# A minibinder against a DinB-like protein from Hymenobacter

The binder covers a surface of a Hymenobacter DinB-like domain-containing protein made up of a histidine-bearing helix, an adjoining stretch of strand with exposed aromatic residues, and neighbouring loops.

Target sequence: MLPLPDKPLAEPLARLQHLLDLLNRHFPDYDELELSRPLQPGGWSRRQILGHLLDSATNNYRRFVLCQLEPEPFHMTSYQQDGWVACGAYQAPPATELLQLWTLYNRQLARLLDQLTPAALQHRCEFENGYNVTLGWVVEDYVVHMEHHIRQIIG

Starting 63-residue binder: MKLPQEQFLRLYRQAFEVYIANGEDKSILKEFVKTVIEYGGDDFSDDEIDDLVEEFLNVMSLF

Modelled complex:
């Protein structure tokens, strides 16, 4: 008989913590030019990718709360990611402040996630195309998305 | 909406990996999606492949 997991989100939360540690270790190694220049022509800089990860935390924190409070299915709505980065002015603040804000907000997001009950994790979330996933799936994809962007920043 | 949901979600994860690994190139994503659909024996038109790619991009843009 397979043992049941002690915490249903143990793997994604451990991965989230790993990613927070990873970026905090490497991000300070870049100088201001490396942080602010686009990584690809027409693309985002490292600062803007980190700003996008803050926007991702903002939008998904909202979803993790609302999916628990609203009737099923919770309707998932995309956001204008380029517009959010442009409005966020992420090239302007000290890079250390942006990194600290992102880190601390994700620590709070992890606390929120750690308290989700098994019933909450089964709450249905609906994509625009009508397909349904669980809140647990959404949490996992939040971490997968973060990992891909961290790879863009640190290589 | 031609794919069963579980097939959509599996392909989405593969499509996301391909998309990111190839510089977020929509044409590479389209060729990947087309290849997997055709190998699986489904006969999607080019317009239906474009629609599926846009559905994947929409899910990616949630996060």
């Amino acid at each position: 008989m397979l043992p049941l997991p002690d915490k249903p989100l143990a793997e994604p939360l451990a991965r989230l913590q790993h990613l927070l540690d990873l970026l905090n270790r490497h991000f300070p190694d870049y100088d201001e030019l490396e942080l602010s220049r686009p990584l690809q022509p027409g693309g985002w800089s490292r600062r803007q990718i980190l700003g996008h990860l803050l926007d991702s935390a903002t939008n998904n924190y909202r979803r993790f709360v609302l999916c628990q409070l609203e009737p099923e299915p919770f309707h998932m709505t995309s956001y204008q990611q380029d517009g959010w980065v442009a409005c966020g002015a992420y090239q302007a603040p000290p890079a250390t402040e942006l990194l600290q804000l992102w880190t601390l907000y994700n620590r709070q997001l992890a606390r929120l996630l750690d308290q989700l009950t098994p019933a909450a994790l089964q709450h249905r979330c609906e994509f625009e195309n009508g397909y349904n996933v669980t809140l647990g799936w959404v949490v996992e994809d939040y971490v997968v998305h973060m990992e891909h962007h961290i790879r863009q920043i640190i290589g | 909406m031609k794919l069963p949901q579980e097939q959509f979600l599996r392909l989405y994860r593969q499509a996301f990996e391909v998309y990111i690994a190839n510089g977020e190139d929509k044409s590479i994503l389209k060729e990947f999606v087309k290849t997997v659909i055709e190998y699986g024996g489904d006969d999607f038109s080019d317009d239906e492949i474009d629609d599926l790619v846009e559905e994947f991009l929409n899910v990616m843009s949630l996060f």

All structures and binding effects described here are computed, not measured.

The binder's first helix lies along the target from Y131 to H148, while its third helix and terminal F63 reach the target's S56, R63 and M76–Q81 loop. Mutations always refer to the binder. Each design is built on and compared with the reference, the best design up to that point.

## The interface rim and the aromatic patch

K2R+E24Q+S61A raises predicted affinity and becomes the reference. Binder Q24 forms a hydrogen bond to target Q152, which the glutamate only grazed, and A61 adds a backbone hydrogen bond to target Y79. R2 makes no steady contact, and binder N58 loses its bond to target E128. The new bonds plausibly account for the gain.

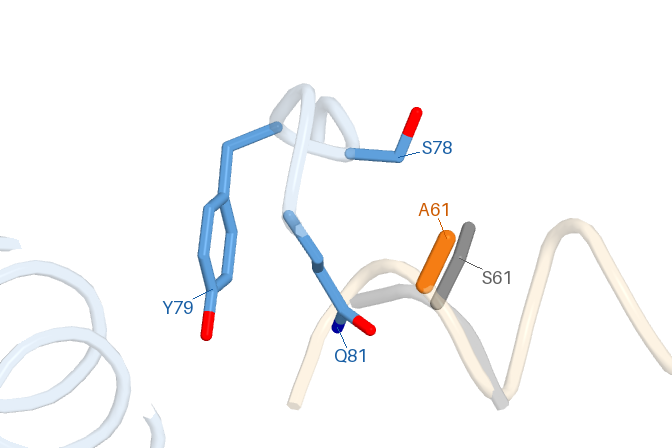
S61A beside target S78, Y79 and Q81, with the old side chain gray, the new one orange and target residues blue. The close-ups each come from a single predicted structure, whose polar contacts are dashed; the text follows the consensus of the predictions, so the two can differ.

With R13Q+L62R+F63M, predicted affinity falls sharply. Binder Q13 cannot keep the salt bridge to target D141. R62 packs less extensively than leucine and brings a positive charge near target R63, while M63 loses the ring's contacts with target W137 and V138. Any of these could contribute.

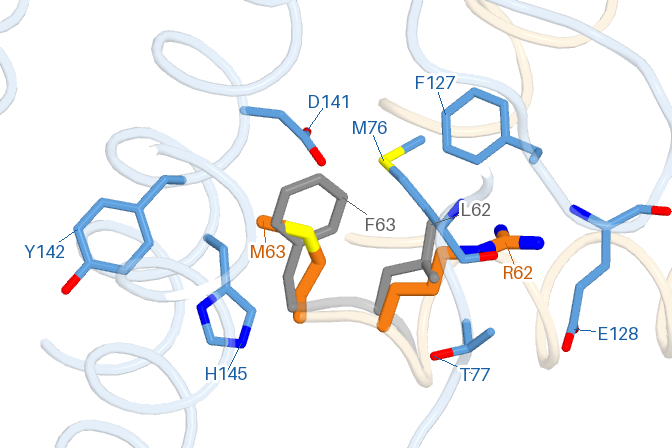
F63M and L62R among target M76, F127, Y142 and H145.

F8M+L9G is expected to reduce affinity greatly, and no reliable binding mode emerges. In the reference, binder F8 rests on target Y131, and L9 on target F127, V133 and W137. Glycine removes that hydrophobic side chain and may also destabilize the helix.

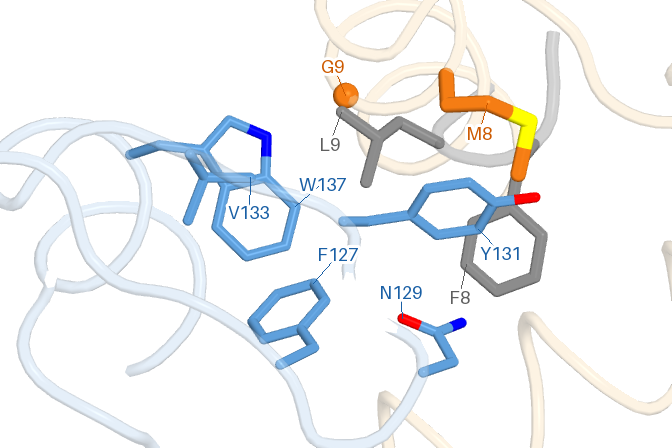
L9G and F8M near target F127, Y131, V133 and W137.

## The first helix and the C-terminal segment

Predicted affinity is much lower for R13L+E17D+I20V. Binder L13 gives up the salt bridge to target D141. The shorter V20 keeps target H148 but no longer reaches H149 or Q152, and binder Q24 loses its hydrogen bond. A new bond from binder D17 to target H148 apparently cannot compensate.

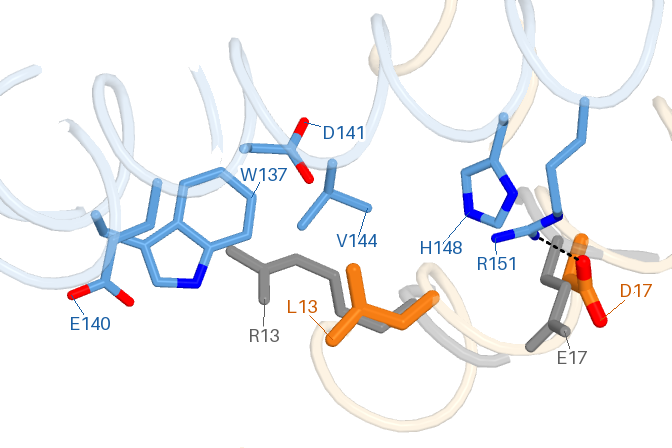
R13L and E17D near target W137, D141 and H148.

For Q5K+Y12F+V36A, predicted binding is reduced. Binder F12 still packs on target W137 and D141 but lacks the hydroxyl that bonded to D141. K5 loses the hydrogen bond to the target N132 backbone, and position 36 stays outside the interface. Either lost bond might explain the decline.

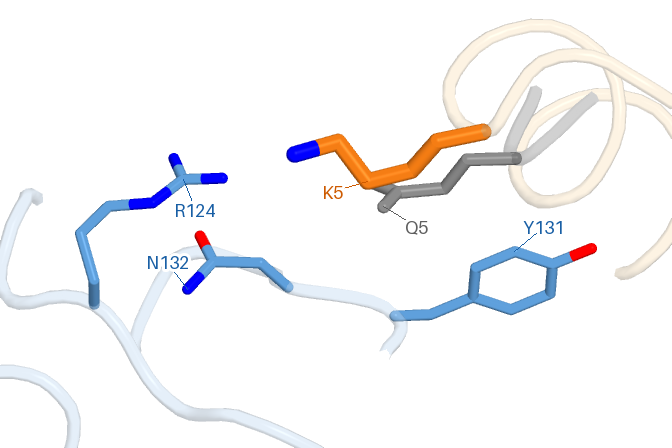
Q5K beside target R124, Y131 and N132.

N58L+A61I lowers predicted affinity substantially. Binder L58 gains packing on target E128, and I61 on target S78 and Q81, but the backbone bond to target Y79 disappears, as does binder Q24's bond at the far end. A branched side chain may keep the backbone from settling against the loop.

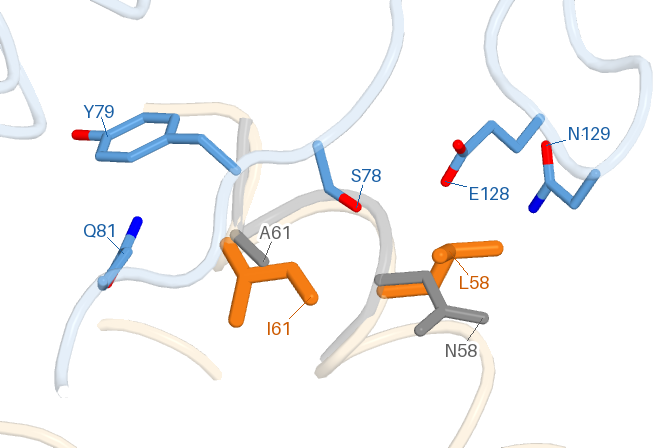
A61I and N58L near target Y79, Q81 and E128.

F16R+L62A leaves predicted binding essentially unchanged, and the reference stands. Binder A62 keeps its backbone bond to target R63 but sheds all of the leucine's packing. Binder R16 trades contact with target H148 for a salt bridge to D141. A gain at one site may be masking a loss at the other.

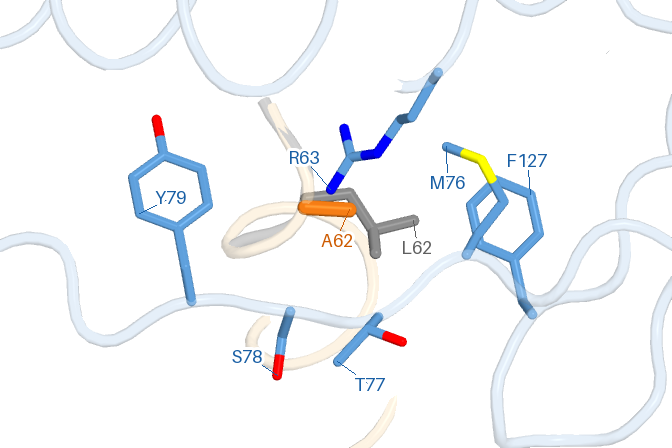
L62A facing target R63, M76, S78 and F127.

Q5V+I20R produces a large decrease in predicted affinity. Binder V5 stays on target Y131 but cannot bond to the N132 backbone. R20 retains only target H148 from the isoleucine's patch, and binder Q24 again loses target Q152. The first helix thus appears loosened at both ends.

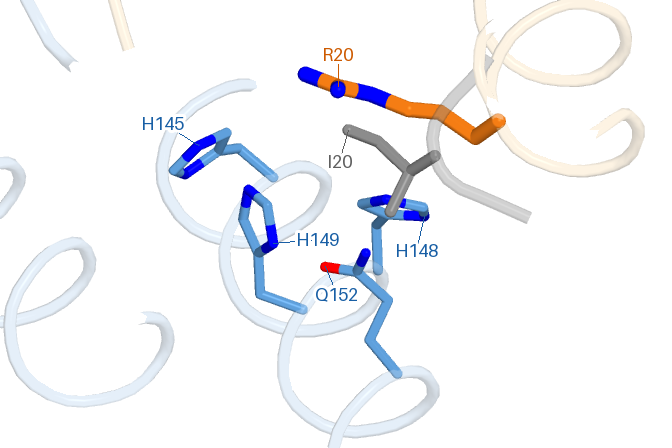
I20R beside target H148, H149 and Q152.

## The strand edge and neighbouring side chains

Predicted affinity increases with Q5K+E55Q, which becomes the reference. This time binder K5 keeps the hydrogen bond to the target N132 backbone. Q55 retains its bond to target N129 and adds packing, while binder I20 gains a backbone bond to target Q152. Removing a negative charge near target E128 may help. Since lysine is tolerated here, Y12F becomes the likelier cause of the decline with Q5K+Y12F+V36A.

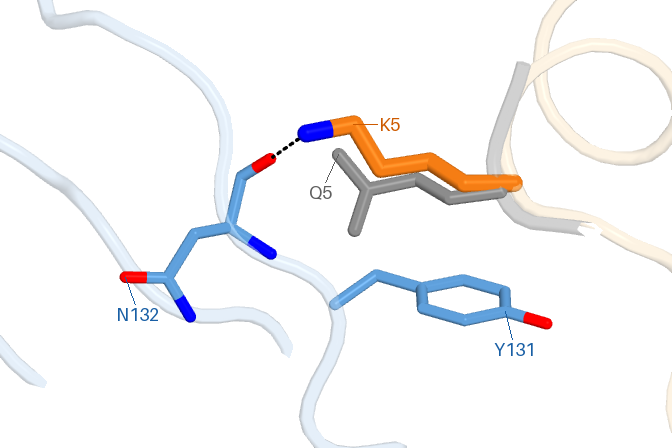
Q5K next to target Y131 and N132.

P4F+R13L is expected to reduce affinity. Binder position 4 only brushes target Y131 with either residue, whereas L13 loses the salt bridge to target D141 and packing on W137 and V144. Binder R2 also loses contacts it makes in the current reference. The missing arginine at position 13 is the more direct explanation.

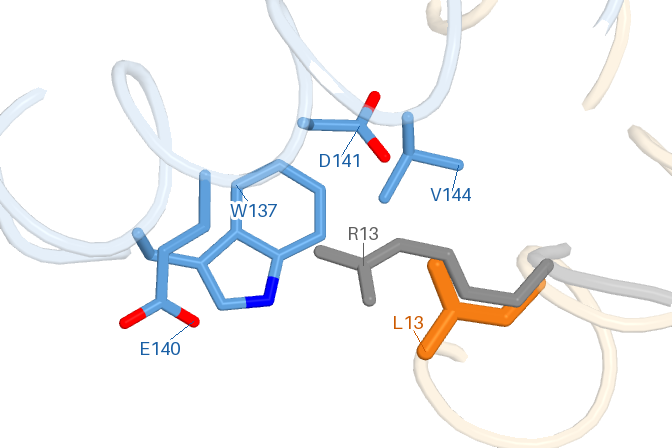
R13L near target W137, D141 and V144.

With I20E+L62Y, predicted affinity is far lower. Binder Y62 preserves the leucine's packing and adds hydrogen bonds to target E128, though its backbone bond to target N60 goes. Binder E20 scarcely meets target H148, H149 and Q152, and Q24's bond is lost. Extra contacts at one end seemingly do not offset detachment at the other.

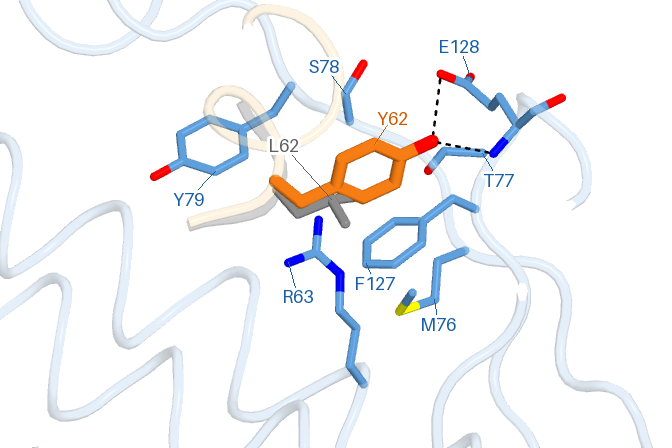
L62Y among target R63, M76, F127 and E128.

Predicted binding is strongly reduced by F8L+L9A+L62E, and the binder shifts on the target. The smaller L8 and A9 both lose target F127, and A9 also loses V133. Binder E62 forms a salt bridge with target R63 but leaves M76 and T77. Thinner hydrophobic packing probably lets the binder slide.

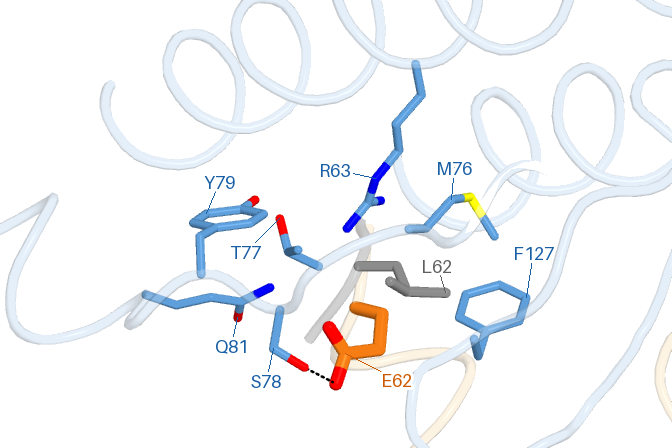
L62E near target R63, S78 and F127.

## The histidine face

F16Q+N58S gives higher predicted affinity and is carried forward as the reference. Binder Q16 keeps the phenylalanine's packing on target H145 and H148 while adding a hydrogen bond to D141. S58 bonds to target E128, which the asparagine was hardly touching. These polar matches seem to outweigh lost backbone bonds to target Q81 and H145, although neither mutation is tested alone.

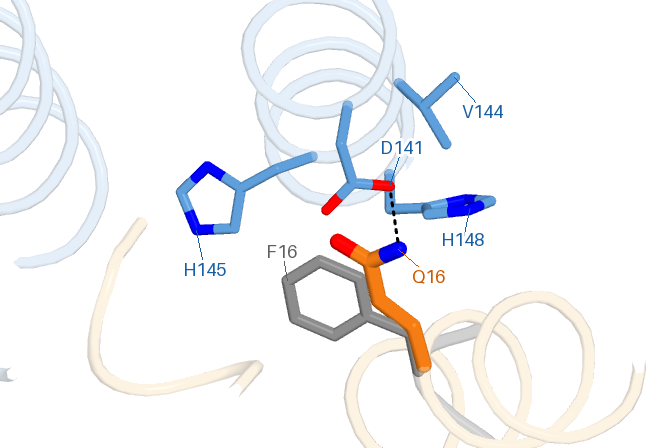
F16Q beside target D141, H145 and H148.

Predicted affinity falls with E17D+I20R. Binder D17 no longer reaches target H148, and R20 packs on target H145 and H148 instead of extending to H149 and Q152. Binder Q16 loses its histidine contacts and Q24 its hydrogen bond, suggesting that the arginine disturbs its neighbours.

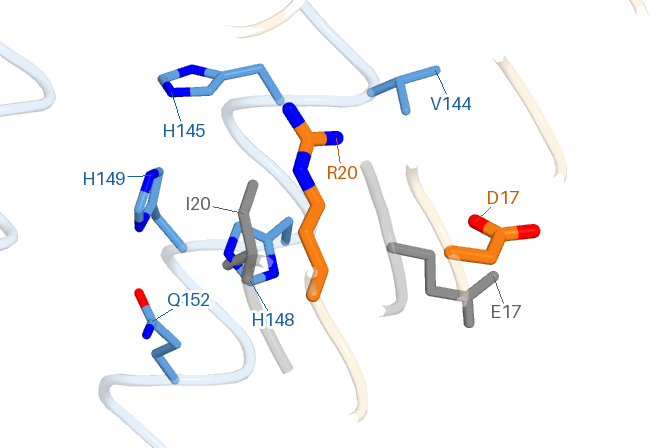
I20R and E17D near target H145, H148 and Q152.

For L3F+Y12Q+I20W, predicted affinity decreases markedly. Binder F3 preserves the backbone bond to target Y131, but Q12 loses all steady contact, including the tyrosine's hold on target W137 and D141. W20 settles on target H145 and H148, with the same losses at binder Q16 and Q24 as arginine. Positions 12 and 20 are both plausible causes.

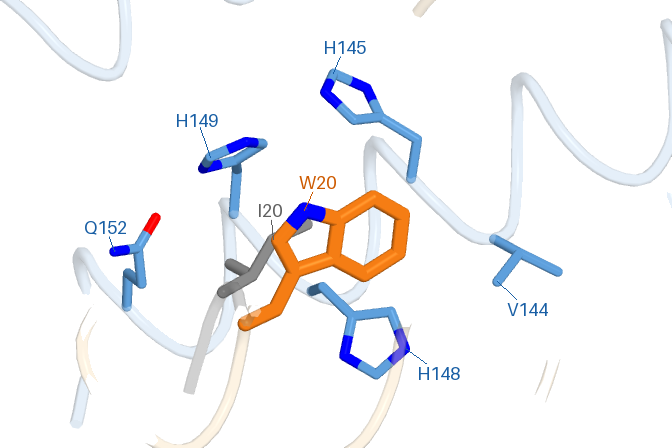
I20W against target H145, H148, H149 and Q152.

## The binder's termini and nearby surfaces

V59N+A61G+L62V lowers predicted affinity drastically, leaving the binder without a dependable placement. In the reference, binder V59 and L62 both contact target F127, and A61 bonds to the target Y79 backbone. Reduced hydrophobic coverage and a flexible glycine could together unsettle this segment.

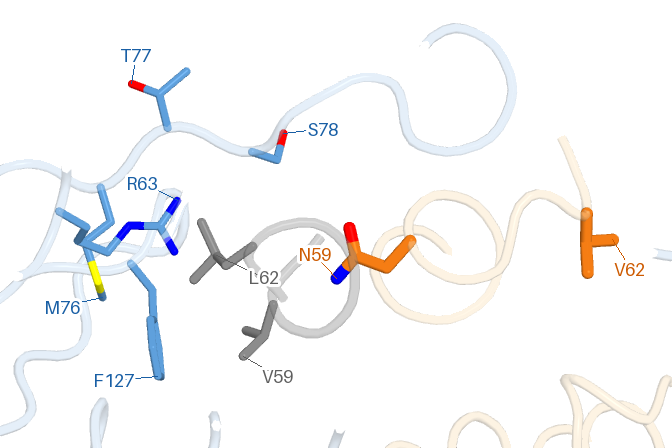
L62V and V59N laid onto the earlier design's pose, near target R63, M76 and F127.

Predicted affinity is lower with Q16I+A61F. Binder I16 forfeits the hydrogen bond to target D141 and the histidine packing, merely grazing V144. F61 contacts target H148 and Q81 but, like isoleucine before it, lacks the backbone bond to Y79. This fits a preference for a hydrogen-bond donor at 16 and a small residue at 61.

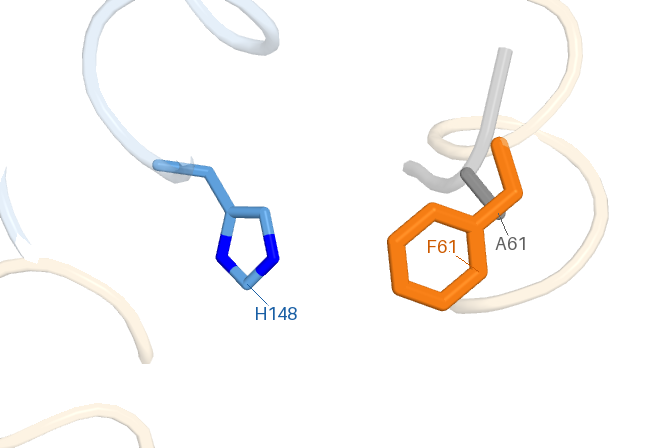
A61F near target H148, with the old binder laid onto the new pose.

With M1K+G40M, predicted binding stays about the same, and the reference is retained. Binder M1 had only a glancing contact with target Y131, and K1 has no steady one. Position 40 is off the interface with either residue, so little effect is expected.

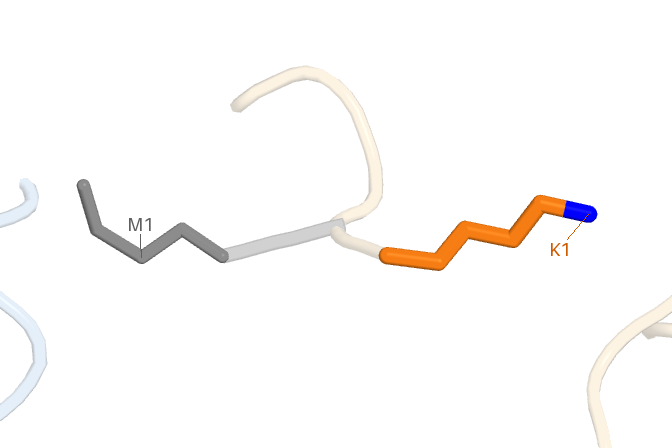
M1K, with the old binder laid onto the new pose and no target residue close enough to draw.

R13D+F63R causes a steep fall in predicted affinity. Binder D13 bonds to target H148 but replaces the cationic partner of target D141 with a like charge. R63 on the binder now pairs with D141, yet abandons target W137, V138 and Y142, and binder Q16 loses its D141 bond. The relocated salt bridge appears to be a poor substitute for aromatic packing.

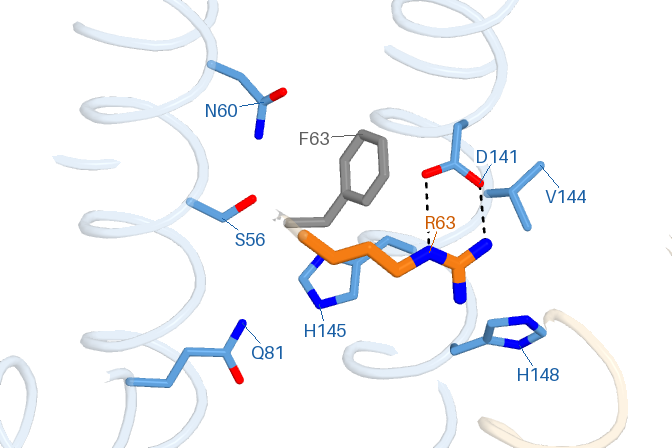
F63R near target S56, D141 and H145.

## The complex as a whole

The best design carries K2R+Q5K+F16Q+E24Q+E55Q+N58S+S61A. Its predicted affinity is much higher than that of the starting binder, and its interface is modelled with confidence.

Final sequence: MRLPKEQFLRLYRQAQEVYIANGQDKSILKEFVKTVIEYGGDDFSDDEIDDLVEQFLSVMALF

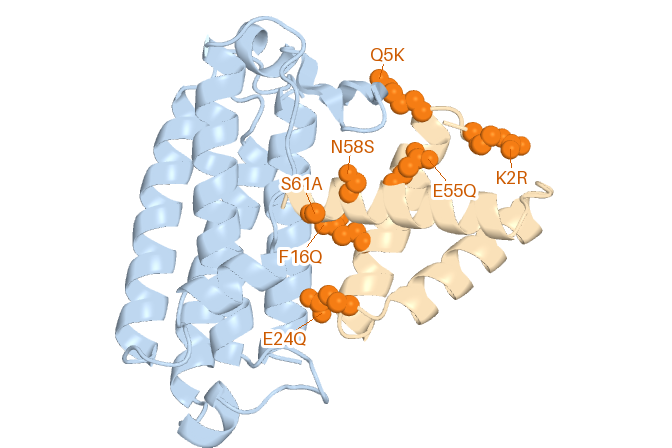
The final complex, with the target pale blue, the binder pale orange and side chains that differ from the start as orange spheres.

## What the target asks of a binder

The predictions favor a hydrophobic centre bordered by well-placed polar groups, though mutations always come in combination and individual roles are inferred. Binder F8, L9 and V59 cover the patch formed by target F127, Y131, V133 and W137. An aromatic F63 fits against target W137, V138, Y142 and H145. Leucine suits binder position 62, although alanine is tolerated alongside F16R.

Target D141 is best served by the hydroxyl of binder Y12, the positive charge of R13 and the amide of Q16. Isoleucine at binder position 20 spans target H148, H149 and Q152, and every replacement coincides with lower predicted affinity and loss of the Q24 bond. At the rim, the predictions favor neutral polar Q24, Q55 and S58 on the binder, facing target Q152, N129 and E128 respectively, with a small A61 that lets the backbone meet target Y79.

The changes to avoid are shrinking binder positions 8 and 9, removing the hydroxyl at 12 or the charge at 13, replacing I20 or F63, and adding bulk at 61.